The starting design was a 68-residue minibinder with two helices, modelled against a DUF6532 domain-containing protein from Hydnum rufescens UP504.

Target sequence: MSMKKMCMQAYWRKHEDPHIWLVIKCAIHGFHFLMLTWDIFGNQTVMCKHANVAFETAFKDSGIECFKVAPAMVNMLFKLISSFCSKFKEFSQVHVLILYNFATLETPEEISAVVQAALFEENFSFHTHDITKKTQKQATTANAFIDALMPMPPKVIAFTLTVIQNVLERWQTGLCVDIGLFADKYHPHYQGHLKWIKSWGKSTPVNGERSALN

Starting binder: MKIKDEEEKELESLIKIIDNLQEFVKKISTSSKQSSAQKKFLASLQLVLQFMKIFLKIFLSLIREIRR

Computed backbone of the complex, before any changes:
């Protein structure tokens, strides 16, 4: 089911007004962008606050008086985030097979060995191969990549690393096991990645010139 | 009132940054002068870049669907 169809069914089913519907679509759009750039693993209280702000902002920008944000509207936004996370996890699972060449591996033990090596000390992440503190030449090269990457929102990078970890863990035995992106388990990993990425960007002497590399 | 296209344009710009970085990684990765540590850094960076591109393309697709 598409997000457009789900949003229309959750709110618009009886009293379609094109201007109100446009405001709702703007709020949904703003909420997704806000959550993906701020804290996708936030607790329910934080997510409810962001959902309310997104709707209030969209209605205020449209000139419509304070519209009370109903719980159903907030729940619709939560369902859309869940759908996005499921799609990203699904496509990431397909791509891990390609990137690690699982099709060339004949046994679960071979797959397990590749996956366990990737998970060991987070070897799947470039931060475990930190070359910024090696030779001056290696530090200069790494800093150039860091500077070029830093226009990317740190939360996008941190979430991507967290999903890669989840997808790899599904194959840890060599057979795919469905493991959910449970906030209790993965939020600490996300926060650790986020903290590292933010500190990584601050340590480079060319941070103020990052956009020049594009 | 219209759904602004600024977020869509920003996502497209971020994907272009990833594409440029992947090309840069590819150029350096074909060099015989890489240290073992640099090879591991670039390989893991390329992996993360590819997954980030998937993330952003899915998000861009959803944003485009909401807009329609």
């Amino acid at each position: 089911m598409s997000m457009k169809k789900m949003c229309m069914q959750a709110y618009w089913r009886k009293h379609e007004d094109p201007h109100i519907w446009l405001v709702i679509k703007c709020a949904i759009h703003g909420f997704h962008f806000l959550m993906l750039t701020w804290d996708i693993f936030g607790n329910q209280t934080v997510m409810c606050k962001h959902a309310n702000v997104a709707f209030e902002t969209a209605f205020k920008d449209s000139g419509i008086e304070c519209f009370k944000v109903a719980p159903a509207m907030v729940n619709m936004l939560f369902k859309l985030i869940s759908s996005f996370c499921s799609k990203f996890k699904e496509f990431s699972q397909v791509h891990v097979l390609i990137l690690y060449n699982f099709a060339t591996l004949e046994t679960p033990e071979e797959i397990s060995a590749v996956v366990q090596a990737a998970l060991f000390e987070e070897n799947f992440s470039f931060h475990t191969h930190d070359i910024t503190k090696k030779t001056q030449k290696q530090a200069t090269t790494a800093n150039a990549f860091i500077d070029a990457l830093m226009p990317m929102p740190p939360k996008v990078i941190a979430f991507t690393l967290t999903v890669i970890q989840n997808v790899l863990e599904r194959w840890q035995t060599g057979l795919c096991v469905d493991i959910g992106l449970f906030a209790d388990k993965y939020h600490p990993h996300y926060q650790g990645h986020l903290k590292w990425i933010k500190s990584w960007g601050k340590s480079t002497p060319v941070n103020g010139e990052r956009s020049a590399l594009n | 009132m219209k759904i602004k296209d600024e977020e869509e344009k920003e996502l497209e710009s971020l994907i272009k940054i990833i594409d440029n970085l992947q090309e840069f990684v590819k150029k350096i990765s074909t060099s015989s002068k890489q240290s073992s540590a640099q090879k591991k850094f670039l390989a893991s960076l390329q992996l993360v870049l590819q997954f980030m591109k998937i993330f952003l393309k899915i998000f861009l697709s959803l944003i485009r669907e909401i807009r329609r």

Helix 2 supplied most of the interface, laying binder Phe41, Phe51, Met52, Phe55 and Phe59 along a largely hydrophobic surface that included target Phe126, Val96, Ile157, Phe88 and Phe84. Helix 1 ran from target His29 past Met152 to Phe145. All structures and effects on binding described here were computed predictions, not measurements.

## Step 1: positions 3 and 44

Ile3→Met with Ser44→Lys was predicted to be a large loss for binding. Binder Ile3, in helix 1, had rested on target Leu22, Lys25 and Cys26, while Ser44, in helix 2, had hydrogen-bonded to the backbone of target Phe126. The mutant could not be placed reliably, so there were no new contacts to inspect. Lysine may have been too long for the serine's site. The starting design remained the current lead.

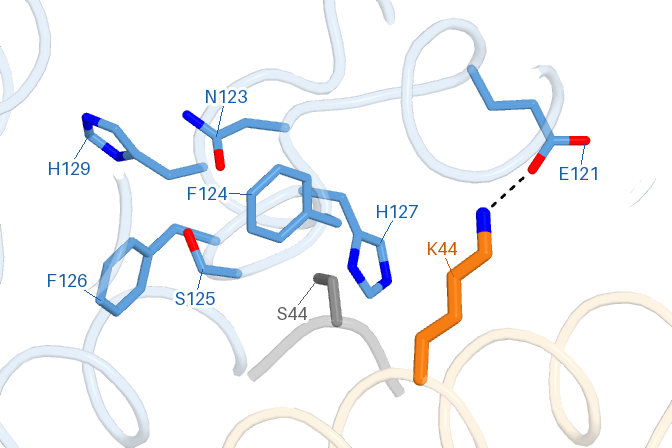
Ser44→Lys, with the old side chain gray, the new one orange, and target residues including Ser125 and Phe126 blue. These views use one predicted model apiece and draw its polar contacts as dashes; some don't hold up in repeat predictions, and the text doesn't count them.

## Step 2: positions 52 and 67

With Met52→Gln and Arg67→Leu, the binder was expected to bind far worse. In mid-helix 2, Met52 had lain against target Met152, Ile157 and Thr160. Glutamine hydrogen-bonded to that threonine but left the isoleucine, and helix 1 lost contacts with target Pro151 and Met152. A polar amide probably suited this greasy site poorly, and the new contact of binder Leu67 with target Ile28 did not make up the loss.

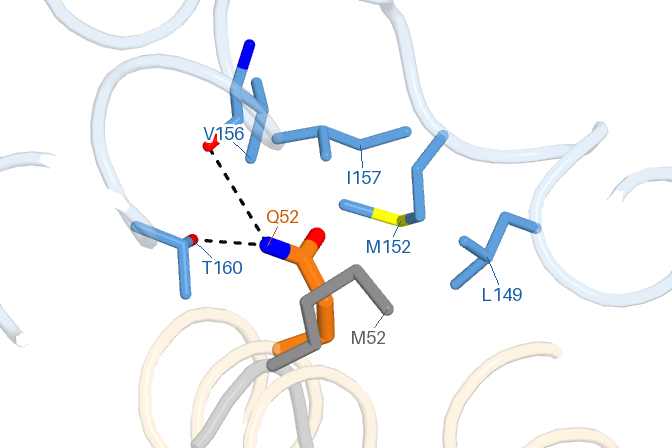
Met52→Gln among target Met152, Ile157 and Thr160.

## Step 3: positions 28 and 58

For Ile28→Glu with Ile58→Glu, the prediction was no real difference. Binder Glu28, in helix 1, still touched target Phe145. Binder Glu58, in helix 2, kept target Phe91 but gave up Phe84, Lys87 and Phe88. Both positions apparently tolerated charge, perhaps because the carboxylates could reach water. Neither mutation was kept.

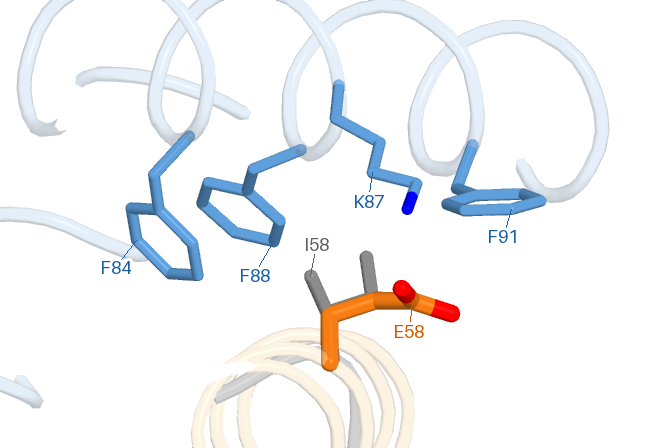
Ile58→Glu beside target Phe84, Lys87, Phe88 and Phe91.

## Step 4: positions 44 and 59

Under Ser44→Lys and Phe59→Ile, predicted affinity fell steeply. Binder Phe59, late in helix 2, had contacted target His32, Phe33, Leu36 and Phe84, but the mutant had no dependable placement. Lys44 was common to this step and step 1, which cast suspicion on it and left the effect of Ile59 unknown.

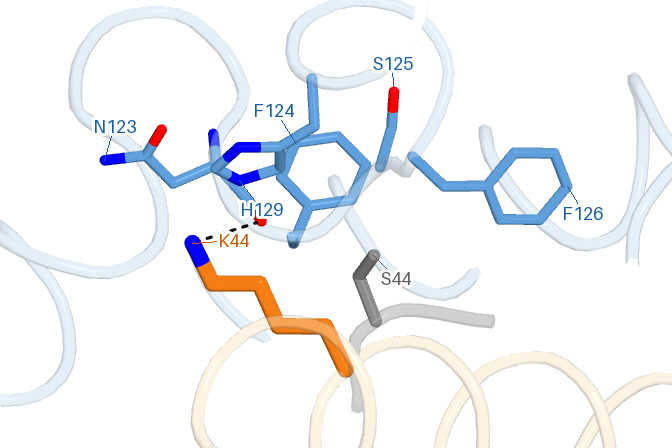
Ser44→Lys near target Phe124, Ser125, Phe126 and His129.

## Step 5: positions 24 and 41

Phe24→Trp with Phe41→Gln was modelled as a loss for binding. Early in helix 2, Phe41 had sat among target Phe126, His129, Ile131, Ala142 and Phe145; glutamine retained only the histidine. Binder Ser44 also moved its hydrogen bond from the backbone of target Phe126 to that of Asn123. Since Trp24, in helix 1, kept target Phe145 and added Ala144, the missing ring at position 41 was the likelier cause.

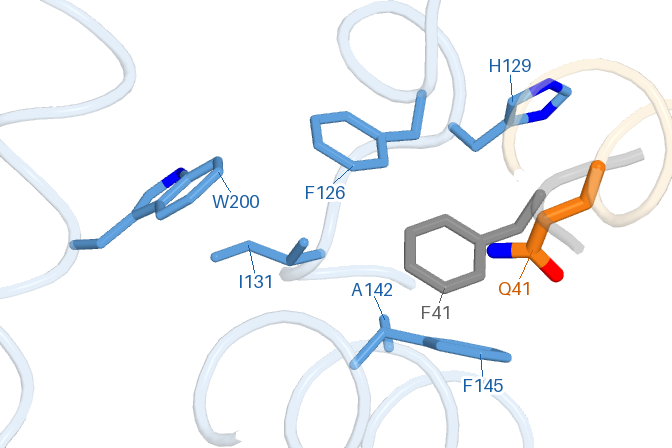
Phe41→Gln among target Phe126, His129, Ile131 and Phe145.

## Step 6: positions 58 and 59

With Ile58→Gln and Phe59→Val, the binder was expected to bind about equally well. Binder Gln58 preserved much of the old packing and hydrogen-bonded to the backbone of target Phe84 and Phe88. Binder Val59 reached only target Phe84, but binder Leu11 and Leu62 picked up target Leu36 and His32, possibly compensating for the lost ring. The current lead was unchanged.

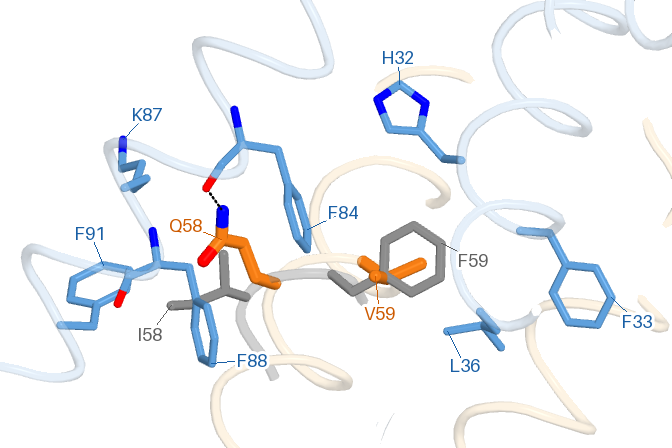
Ile58→Gln and Phe59→Val near target His32, Leu36, Phe84 and Phe88.

## Step 7: positions 37 and 42

For Ala37→Gln with Leu42→Phe, the computed verdict was no appreciable change. Near the start of helix 2, Ala37 had only grazed target Ile131, whereas glutamine lay against both it and His129. Binder Phe42 met target Phe145 as leucine had. The added bulk brought no evident benefit and was not carried forward.

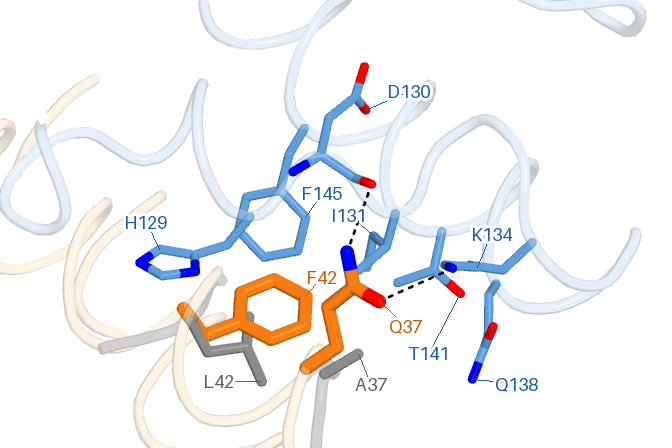
Ala37→Gln and Leu42→Phe beside target His129, Ile131 and Phe145.

## Step 8: positions 10, 41 and 65

Under Glu10→Gly, Phe41→Met and Glu65→Gln, modelled affinity dropped sharply. Binder Met41 touched only target Thr141, abandoning the aromatic cluster. Binder Gly10 lost target Phe33 and may also have loosened helix 1, since glycine favors helices poorly. Gln65, late in helix 2, merely brushed the target. The result suggested that a flexible hydrophobic chain could not replace Phe41, although the blame could not be divided.

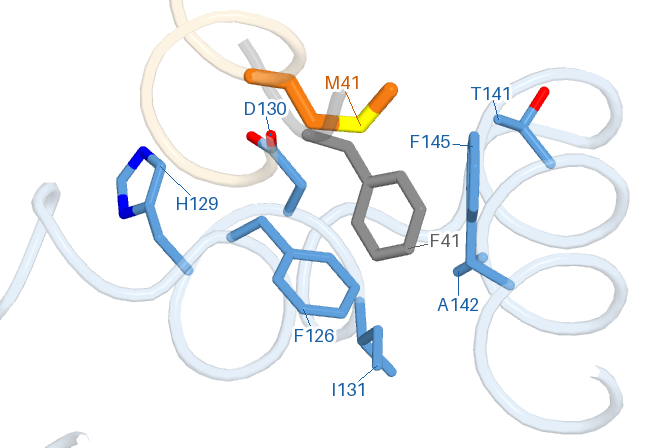
Phe41→Met near target Phe126, Thr141 and Phe145.

## Step 9: positions 21, 41 and 58

Together, Leu21→Trp, Phe41→Trp and Ile58→Glu were a predicted loss for binding. The binder settled differently on the target. Trp21, in helix 1, kept target Phe145, Ala148 and Leu149, but binder Trp41 shifted toward target Phe124, Ser125 and Leu161, and binder Glu58 left its old site to hydrogen-bond to target His29. The larger rings may not have fitted the original arrangement.

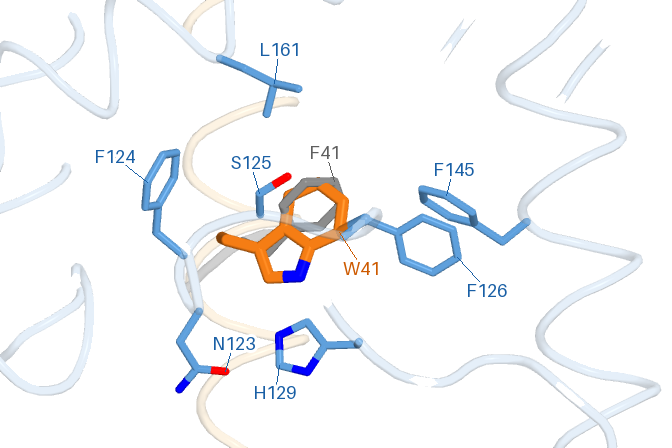
Phe41→Trp near target Phe124, Phe126 and Leu161, with the old binder superimposed on the new pose.

## Step 10: positions 44 and 52

With Ser44→His and Met52→Val, the binder was predicted to bind much worse. Binder His44 exchanged the hydrogen bond to target Phe126 for bonds to target Tyr100 and the Asn123 backbone. The shorter binder Val52 touched target Val156 but no longer reached Met152. The new hydrogen bonds apparently did not repay what was lost, and either mutation could have been responsible.

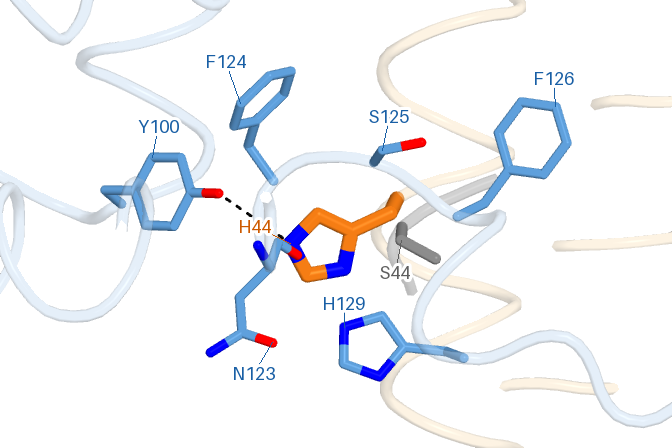
Ser44→His among target Tyr100, Asn123, Phe126 and His129.

## Step 11: positions 7, 24 and 51

For Glu7→Gln, Phe24→Ala and Phe51→Ile, the prediction was better binding. In mid-helix 2, Ile51 gave up target Leu99 but gained Phe88 and Thr160, suggesting that a compact branched chain fitted well between the target helices. In helix 1, Gln7 formed a hydrogen bond to target His29, and Ala24 still touched target Phe145 without a ring. No single mutation could be credited, and all three entered the current lead.

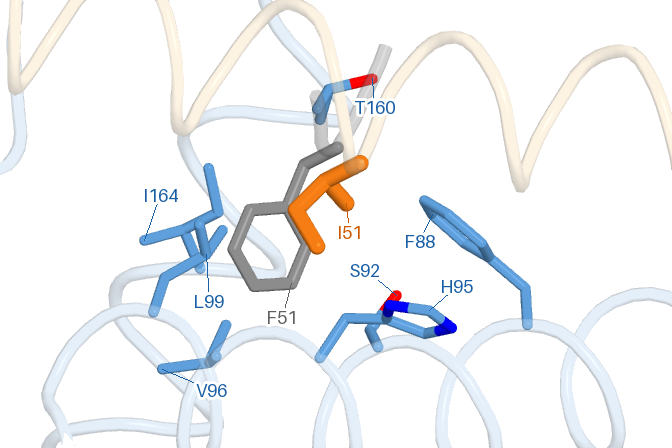
Phe51→Ile among target Phe88, Val96, Leu99 and Thr160.

## Step 12: positions 21, 52 and 67

Under Leu21→Trp, Met52→Ile and Arg67→Tyr, computed affinity fell far below that of the current lead. Binder Ile52 kept methionine's partners, and binder Tyr67 gained packing against target Lys25 and His29. Binder Trp21 traded target Leu149 for Ala144, while nearby binder Ala24 lost target Phe145. These modest changes did not explain so large a loss.

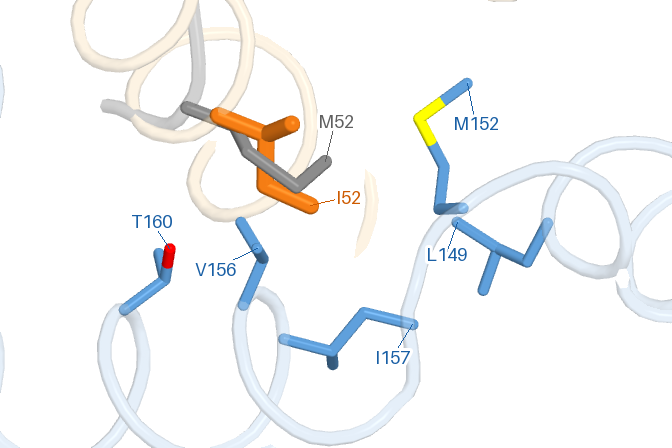
Met52→Ile among target Met152, Val156, Ile157 and Thr160.

## Step 13: positions 21, 44 and 68

Leu21→Ile, Ser44→Ile and Arg68→Asp amounted to a modelled loss for binding. Binder Ile21 kept the same partners, and the binder's last residue still scarcely reached target Lys25. Binder Ile44 lay against target Phe124, Ser125 and Phe126, but had no hydroxyl for the bond to the Phe126 backbone. Losing that small polar anchor was the most plausible explanation.

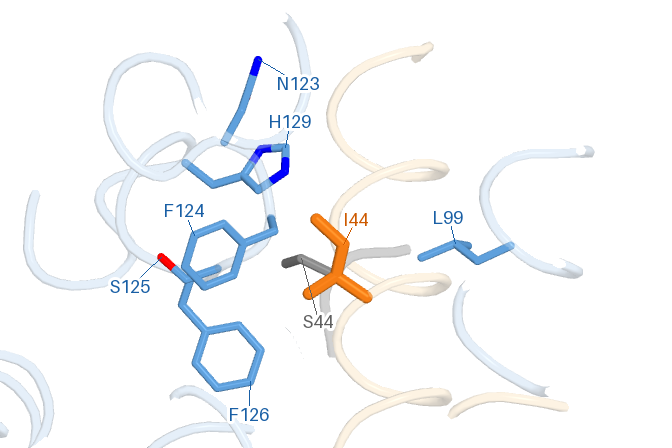
Ser44→Ile beside target Phe124, Ser125 and Phe126.

## Step 14: positions 4 and 59

With Lys4→Met and Phe59→Ile, the binder was expected to bind better. Early in helix 1, Lys4 had made no lasting contact, whereas methionine lay on target Cys26 and His29, and binder Glu8 gained a hydrogen bond to that histidine. Binder Ile59 kept target Phe84 and exchanged His32, Phe33 and Leu36 for Met35. The smaller side chain may have let helix 1 settle closer. Both mutations joined the current lead, and the tolerance of Ile59 further implicated Lys44 in step 4.

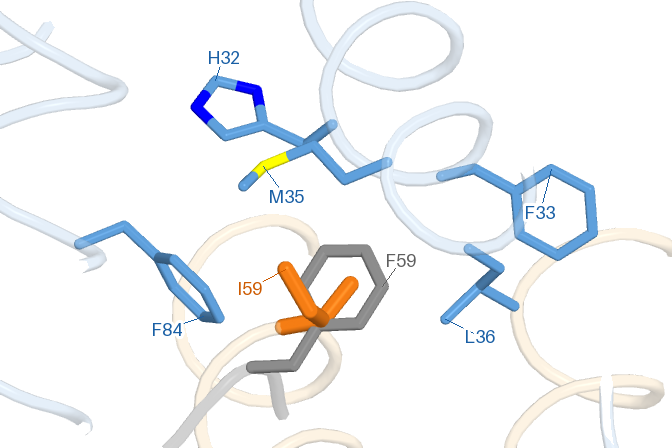
Phe59→Ile among target His32, Phe33, Met35, Leu36 and Phe84.

## Step 15: positions 37, 47 and 48

For Ala37→Val, Leu47→Ile and Val48→Ile, all in helix 2, the prediction was essentially no difference. Binder Val37 reached target Ile131, and binder Ile48 added target Ser125 and Ile164. However, binder Ile47 lost target Val96 and Ile164, and binder Ser44 switched its bond from the backbone of target Phe126 to that of Asn123. Gains and losses seemed to cancel, and the current lead stood.

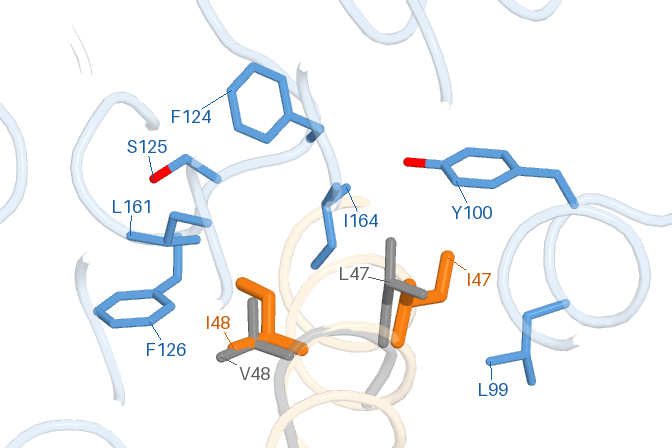
Val48→Ile and Leu47→Ile near target Leu99, Tyr100, Phe126 and Ile164.

## Step 16: positions 42 and 59

Under Leu42→Tyr and Ile59→Phe, predicted affinity went down. Binder Tyr42 met target Phe145 as before. The restored binder Phe59 regained its old partners and also touched target His29, while binder Glu8 lost its bond to that histidine and binder Leu11 lost target Leu36. This supported the idea that the ring competed with helix 1, although tyrosine could have contributed. Neither mutation was kept.

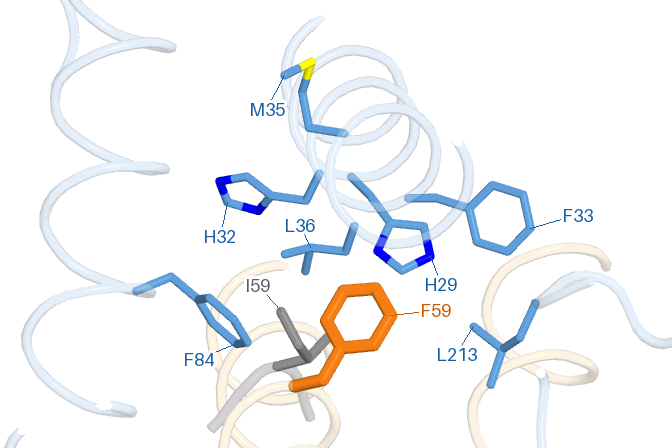
Ile59→Phe among target His29, His32, Phe33, Leu36 and Phe84.

## The final design

The best design was that of step 14, carrying Lys4→Met, Glu7→Gln, Phe24→Ala, Phe51→Ile and Phe59→Ile. It was predicted to bind far better than the start, with a confidently modelled interface.

Final binder: MKIMDEQEKELESLIKIIDNLQEAVKKISTSSKQSSAQKKFLASLQLVLQIMKIFLKIILSLIREIRR

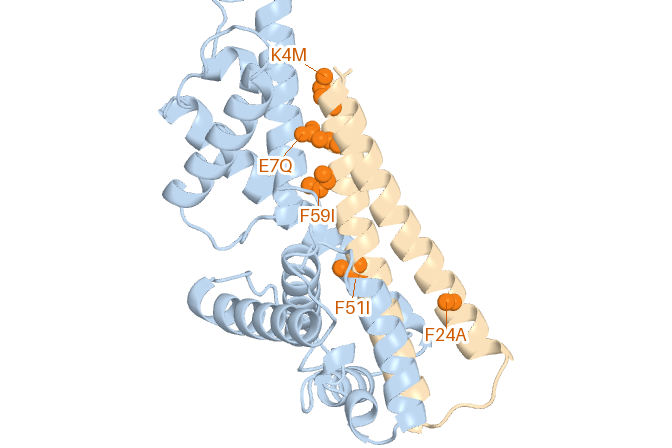
The final complex, with the target pale blue, the binder pale orange and the mutated side chains as orange spheres.

## What the target wanted

The predictions favored a hydrophobic face on helix 2 with a polar anchor. Binder position 41 was best as phenylalanine against target Phe126 and Phe145, position 44 as a small serine bonded to the target backbone, and position 52 as an unbranched methionine beside target Met152 and Ile157. Every design that replaced one of these fared worse, though always with other mutations present. Binder Leu45, Ile54 and Phe55 also lined the interface but were never varied.

The favored designs combined isoleucine at binder position 51, and then at 59, with side chains in helix 1 that engaged target His29: hydrophobic Met4 and hydrogen-bonding Gln7 and Glu8. Binder position 24 needed no ring, and positions 28 and 58 could accept polar residues. The predictions argued against enlarging binder Ser44, exchanging Phe41 or Met52, restoring the ring at 59 and, less certainly, replacing Leu21. Fit appeared to matter more than bulk or added contacts.